Designing a minibinder against a DUF4440 domain-containing protein

Our target is a DUF4440 domain-containing protein from the Terrabacteria group.

Target sequence: MSDIEEIKQIIADVERGFNTNDAALMNKHLAPDAAVVNVVGARLAGLAEIMASSEQGLAGPLRDQYARYVVRDVRFVRPDVALAYKEAYAITADGGPIDSDHTMCALYVLVKENGRWLITARQNTLVPR

Starting minibinder: SFIKRLRKRIVAFMKAYGIDDVDEDTFDDEDVKEIQAMADGDPSVKILELMRKMLEEKKKKKK

The predicted pose of the binder on its target:
Amino acid sequence: MSDIEEIKQIIADVERGFNTNDAALMNKHLAPDAAVVNVVGARLAGLAEIMASSEQGLAGPLRDQYARYVVRDVRFVRPDVALAYKEAYAITADGGPIDSDHTMCALYVLVKENGRWLITARQNTLVPR
Amino acid sequence: SFIKRLRKRIVAFMKAYGIDDVDEDTFDDEDVKEIQAMADGDPSVKILELMRKMLEEKKKKKK
């Protein structure tokens, strides 16, 4: 599997985890010291905090939310450091589009360690329509 | 505190996106934690709609 194919599969696992309310799958490829920054500017540092937040969200307000991800670009700034640009769109449980007044995009920073790509940072940005 | 700062950011965020009938007294600490969990979800593709829903529910309880 090429580096680009692996990185796209990592993001597909995040999508599948979100769509099946599976916090472990959603966060499977995060580095232990990864950090995420959400659309209201809150930063979570470390896999334990990120996992707890994912579990709370997927058990509550996100449990009936579904998304389709599109990876628009993957750029290698070093052989072992990548940037992935992802867009996210709301869908119904059956995969139909939802007309929403915003979409979401994310920048993922990934590092390759011991032959395996891991997410070390994620930044979400709300895109109004 | 972290919760106090996050509350201010949430109110400012909602107003920036046209949800104006909100202030720092609208959401309690548990509401703020729930909004953070929504926003931390990757993706938070319906965050504005979910925030509007929470605001409407808070208004109904005040009737």
């Amino acid at each position: 599997m090429s580096d680009i194919e692996e990185i796209k599969q990592i993001i597909a696992d995040v999508e599948r985890g979100f769509n099946t309310n599976d916090a472990a799958l959603m966060n499977k490829h995060l580095a232990p010291d990864a950090a995420v920054v959400n659309v209201v500017g809150a930063r979570l540092a470390g896999l334990a905090e990120i996992m707890a937040s994912s579990e709370q969200g997927l058990a509550g307000p996100l449990r009936d939310q579904y998304a389709r991800y599109v990876v628009r670009d993957v750029r290698f700034v070093r052989p072992d450091v990548a940037l992935a640009y992802k867009e996210a769109y709301a869908i119904t449980a059956d995969g139909g589009p939802i007309d929403s007044d915003h979409t979401m995009c994310a920048l993922y920073v990934l590092v390759k360690e011991n032959g395996r790509w891991l997410i070390t940072a994620r930044q979400n940005t709300l895109v109004p329509r | 505190s972290f919760i106090k700062r996050l509350r201010k950011r949430i109110v400012a965020f909602m107003k920036a996106y046209g949800i104006d009938d909100v202030d720092e007294d609208t959401f309690d600490d548990e509401d703020v934690k729930e909004i953070q969990a929504m926003a931390d979800g990757d993706p938070s593709v319906k965050i504005l709609e979910l925030m509007r829903k929470m605001l409407e529910e808070k208004k109904k309880k005040k009737k």

Every structure here is modelled, and every effect on binding comes from a calculation rather than an experiment.

We begin with F13M, in the binder's first helix, where the phenylalanine rests against the target's V39, V40 and L126. This mutant is a poorer predicted binder, so we keep the starting design. Of those partners, methionine holds only V40, which suggests that a broad ring covers this hydrophobic patch better than a flexible chain.

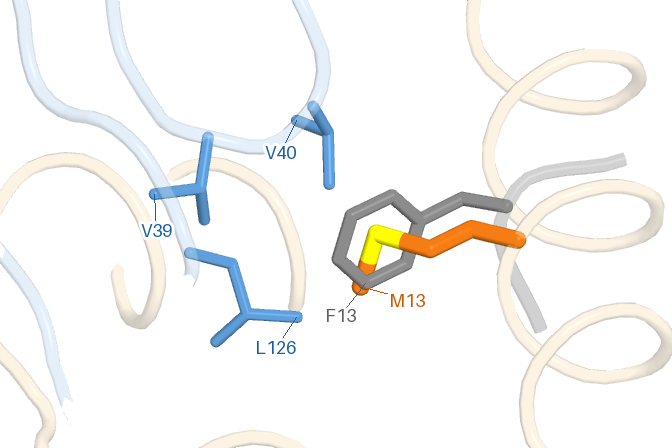
F13M beside target V39, V40 and L126, with the old side chain gray, the new one orange and the target's residues blue. These views use one predicted model apiece and draw its polar contacts as dashes; only those that persist from model to model count as bonds in the text.

Over in the third helix, L48I changes a leucine that touches the target's H102 and L126. The edit is predicted to be neutral, and we leave it behind. Isoleucine reaches the same residues, so the exact branching seems to matter little.

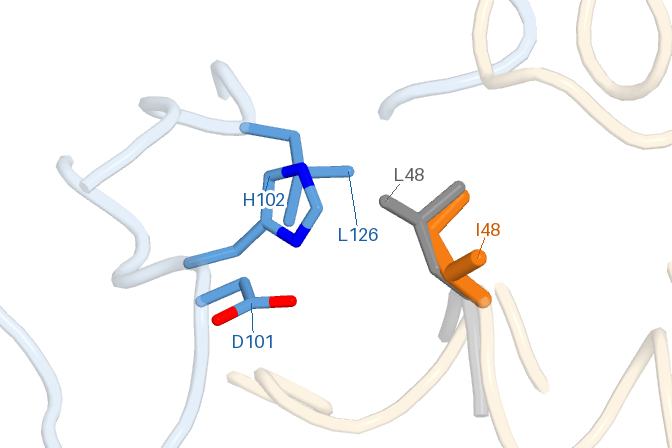
L48I with target D101, H102 and L126.

Now consider P43S, in the loop between the second and third helices. The proline sits among the target's F18, A67, Y69 and M104. The mutant is predicted to bind better and becomes the best design so far. Serine stays against F18 and forms a hydrogen bond with Y69, something proline cannot do. That bond plausibly outweighs the lost nonpolar contact.

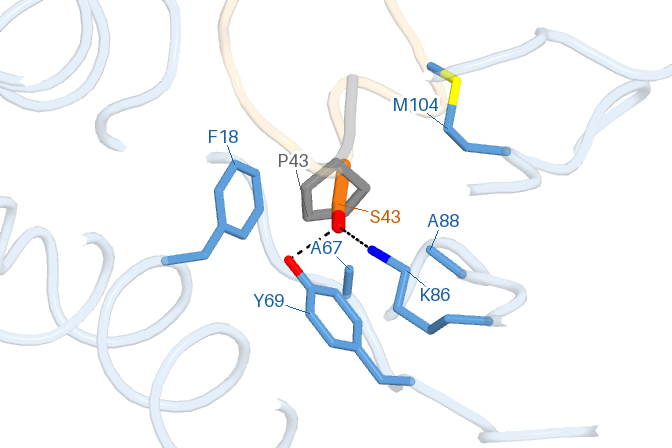
P43S among target F18, A67, Y69, K86, A88 and M104.

D40N removes a charge at the end of the second helix, where the aspartate hydrogen-bonds to the target's N38 and S53 and touches L44. Predicted binding is about the same, so aspartate stays. Asparagine reproduces those contacts, implying that shape and hydrogen bonding count for more here than charge.

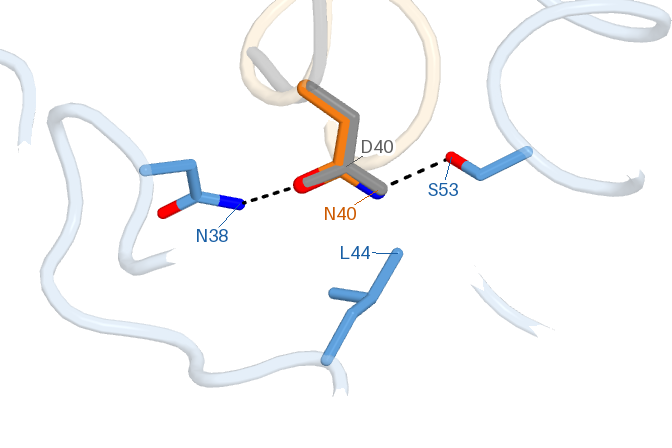
D40N with target N38, L44 and S53.

With I47S, we replace a third-helix isoleucine that leans on the target's V39 and L126. This is predicted to diminish binding, and we drop it. Serine hardly reaches V39, and the binder's neighboring L48 loses L126 too. A small polar group probably leaves this greasy surface poorly covered.

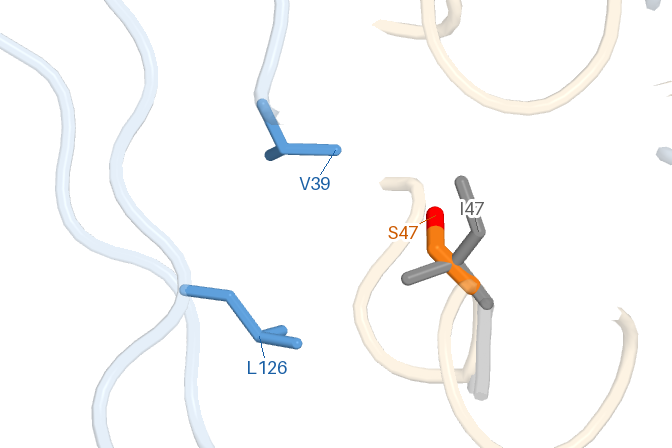
I47S near target V39 and L126.

A37G takes the methyl group off a second-helix alanine that contacts the target's Q56. The mutant scores about level with the best design so far and is set aside. Glycine only grazes the target's S53, G57 and L62, so the methyl was apparently contributing little.

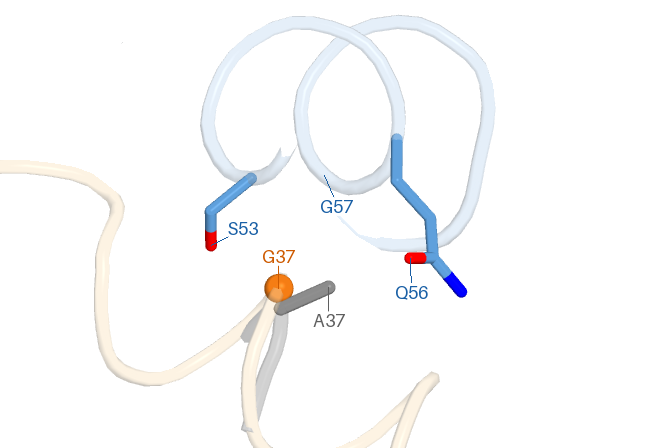
A37G near target S53, Q56 and G57.

Next door, M38S shortens a methionine lying against the target's P61. The mutant scores below the best design so far, so methionine remains. Serine still touches P61, but the binder's D42 loses a backbone hydrogen bond to target N124, and its L50 shifts from target Q65 to P61. The cost may lie in these indirect changes.

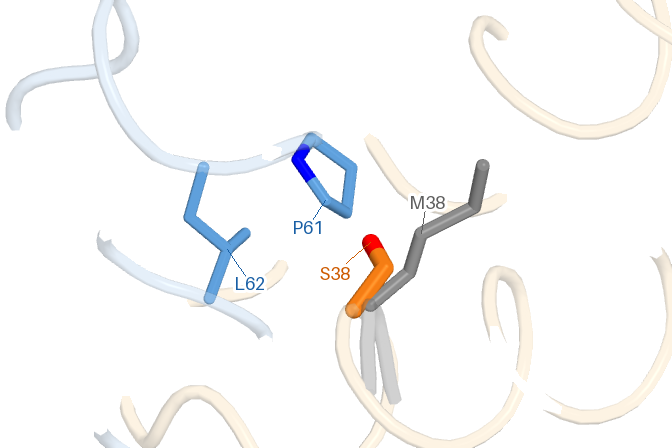
M38S with target P61 and L62.

Let us combine D40N with S43P, which restores the original proline. Going in, D40 hydrogen-bonds to the target's N38 and S53, while S43 touches F18 and bonds to Y69. The pair is predicted to be deleterious and is discarded. Asparagine keeps its hydrogen bonds, but proline contacts only M104. Since D40N alone made little difference, losing the serine is the likely cause.

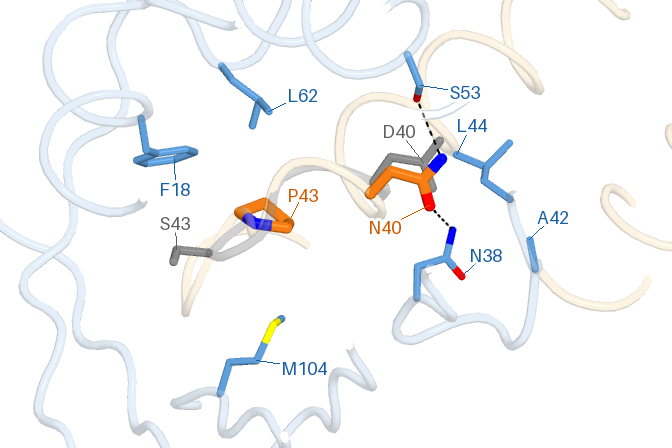
D40N and S43P with target F18, N38, L44, S53 and M104.

Another mutant joins M38K to G41L. The methionine touches the target's P61, and the glycine, at the start of the loop, just brushes F18, L62 and N124. Together they are predicted to bind worse, and neither is kept. Lysine meets the target's G57 and L62 and bonds to the A59 backbone, while leucine reaches F18, M26, G57 and L58. Both the binder's E34 and position 38 lose P61. The added bulk may displace the binder, though we cannot blame either edit alone.

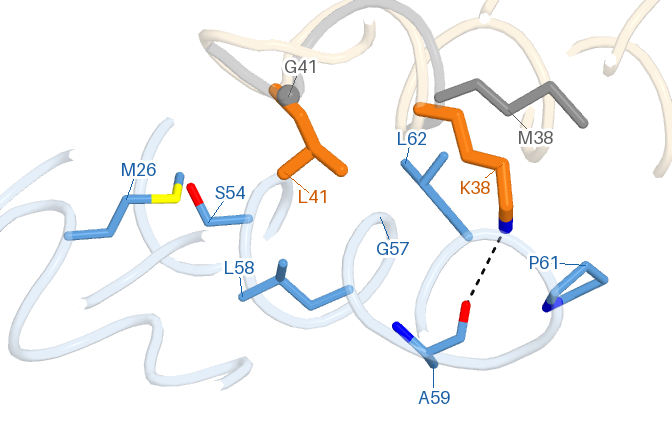
M38K and G41L among target M26, G57, L58, A59, P61 and L62.

Back in the first helix, F13L replaces the ring that now lies on the target's V39 and V40. This mutant is a far poorer predicted binder, and phenylalanine stays. Leucine scarcely reaches either valine. Taken with the methionine result, this suggests that hydrophobicity is insufficient without the ring's size and shape.

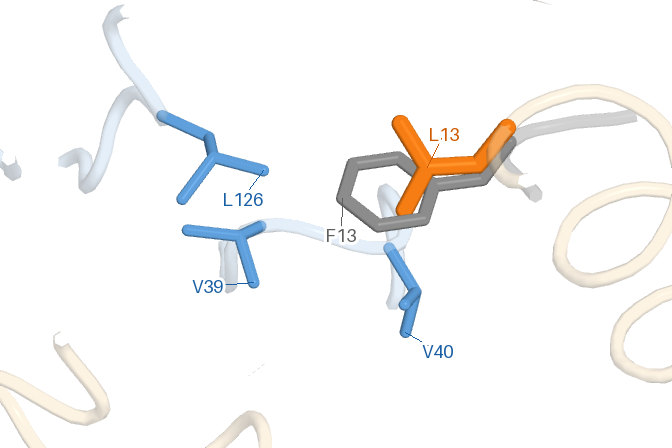
F13L beside target V39, V40 and L126.

D42Q alters a well-connected loop residue. The aspartate forms salt bridges with the target's K86 and R122, hydrogen-bonds to Y69 and Y108, and bonds through its backbone to N124. The edit is predicted to diminish binding and is not retained. Glutamine keeps the Y108 bond and touches R122, but the salt bridges vanish. These basic neighbors probably call for a negative charge.

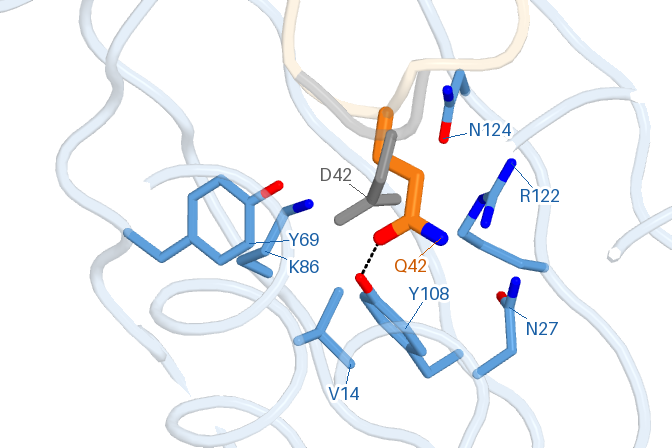
D42Q among target Y69, K86, Y108, R122 and N124.

Now we make A39F and L48D together. The second-helix alanine sits against the target's N38 and V40, and the leucine against L126. The mutant scores far below the best design so far, so both edits go. Phenylalanine adds contact with V39, while aspartate gives up L126 and lies near the target's negatively charged D101. Repulsion and lost hydrophobic contact are plausible causes, but the large ring could also be crowding the site.

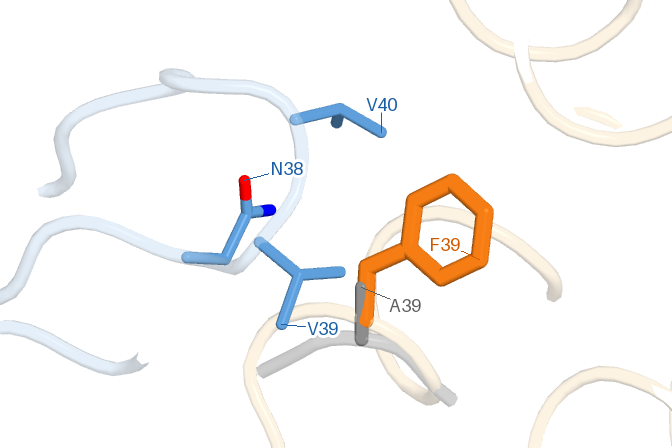
A39F, one edit of the pair, with target N38, V39 and V40.

A37L enlarges the alanine that touches the target's Q56. It is predicted to boost binding, and we carry it forward alongside P43S. Leucine spreads across the target's S53, Q56, G57 and P61. It seems to fill space that alanine and glycine both left open.

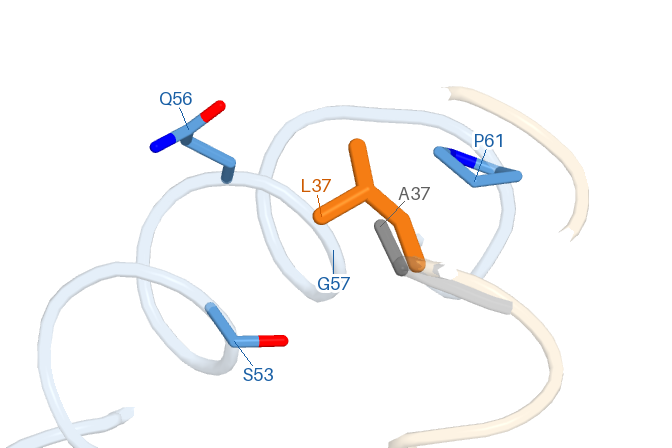
A37L against target S53, Q56, G57 and P61.

With D40Q, we lengthen the side chain that hydrogen-bonds to the target's N38 and S53. The mutant is predicted to bind worse, so we stay with aspartate. Glutamine touches N38 and L44 but loses the hydrogen bonds. Asparagine is also uncharged and was tolerated, which points to the extra length as the problem.

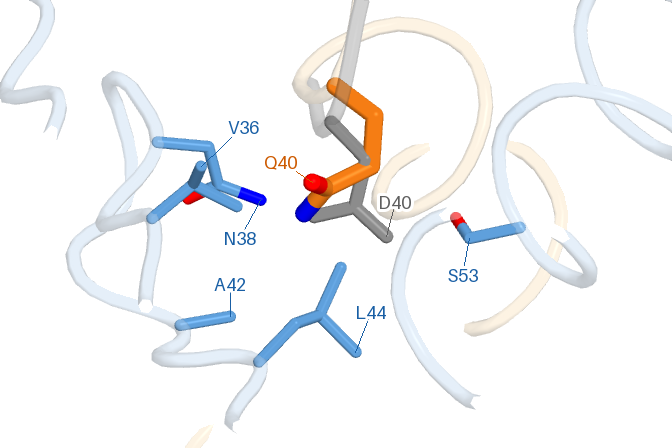
D40Q with target V36, N38, L44 and S53.

Q36I changes a second-helix glutamine that only skims the target's N38 and L44. We see essentially no change in predicted binding and leave the glutamine in place. Isoleucine makes just a glancing contact with N38, so this position probably contributes little with either residue.

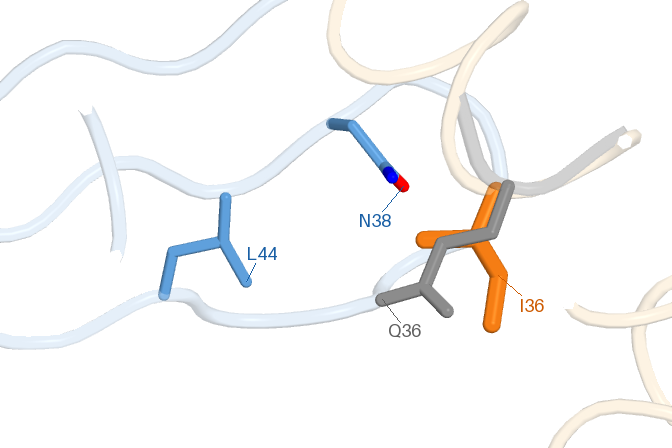
Q36I near target N38 and L44.

In the first helix, R9L replaces an arginine that hydrogen-bonds to the backbone of the target's G41. The edit is predicted to be beneficial and joins the best design so far. Leucine gives up that bond and settles against the target's V40 and A42. Covering these nonpolar residues seems to be worth more than a hydrogen bond from a long, flexible side chain.

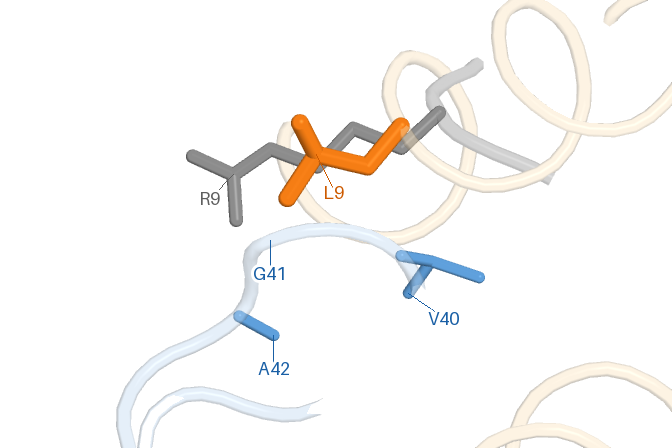
R9L beside target V40, G41 and A42.

Here we pair D40N with V45S. The aspartate bonds to the target's N38 and S53, and the loop valine touches A88, Y89, A90 and T103. The result is a poorer predicted binder, and we take neither edit. Asparagine preserves the hydrogen bonds, while serine holds only T103. That lost contact may be responsible, although D40N proved neutral only in an earlier design.

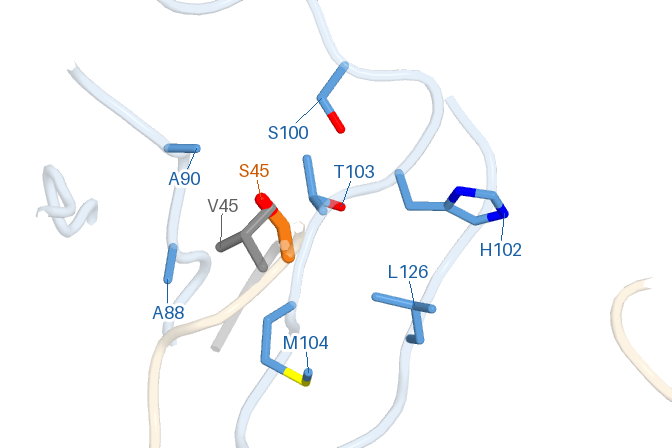
V45S, one edit of the pair, among target A88, A90, H102 and T103.

Now take G41S with V45S. The binder's glycine makes faint contact with the target's L62, R122 and N124, and the valine again lies on A88, Y89, A90 and T103. This mutant scores above the best design so far, and we keep both edits. S41 nestles against L62 and makes a backbone hydrogen bond with N124. S45 touches T103 and hydrogen-bonds to the H102 backbone, which it did not do when paired with D40N. The serines may help the loop settle together, but neither was tried alone, so the credit belongs to the pair.

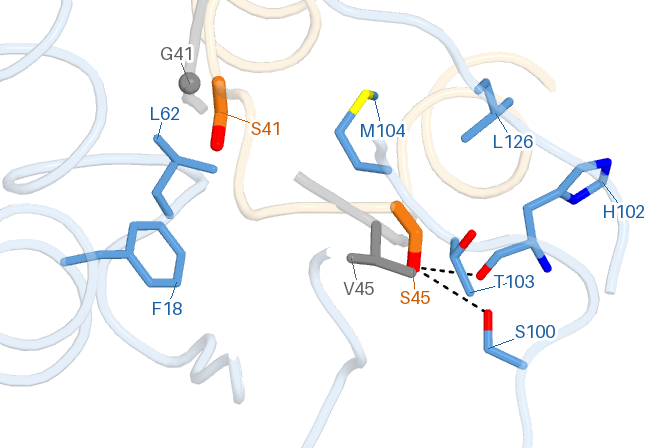
G41S and V45S with target F18, L62, H102 and T103.

That mutant is the best design overall. It carries R9L, A37L, G41S, P43S and V45S, and it is a far better predicted binder than the starting design, with a confidently modelled interface.

Final minibinder: SFIKRLRKLIVAFMKAYGIDDVDEDTFDDEDVKEIQLMADSDSSSKILELMRKMLEEKKKKKK

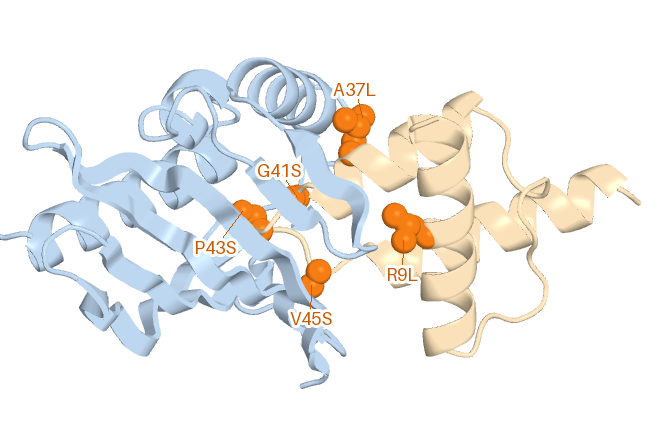
The whole final complex, with the target pale blue, the binder pale orange and the side chains that differ from the start as orange spheres.

So what does this target want from a binder? On the helices, the predictions favor well-fitted hydrophobic side chains: leucine at 9 against the target's V40 and A42, phenylalanine at 13 over V39 and V40, and leucine at 37 across S53, Q56, G57 and P61. They also favor isoleucine at 47 against V39, and leucine or isoleucine at 48 against L126.

In and beside the loop, they favor short polar residues. Position 40 takes aspartate or asparagine for bonding to the target's N38 and S53, position 42 an aspartate facing K86 and R122, and position 43 a serine for Y69. Serines at 41 and 45 are supported as a pair.

The predictions argue against methionine or leucine at 13, serine at 38 or 47, glutamine at 40 or 42, and proline at 43. They also urge caution with bulk at 39 or 41, lysine at 38, and an acid at 48 near the target's D101, though each of those was tried only in combination.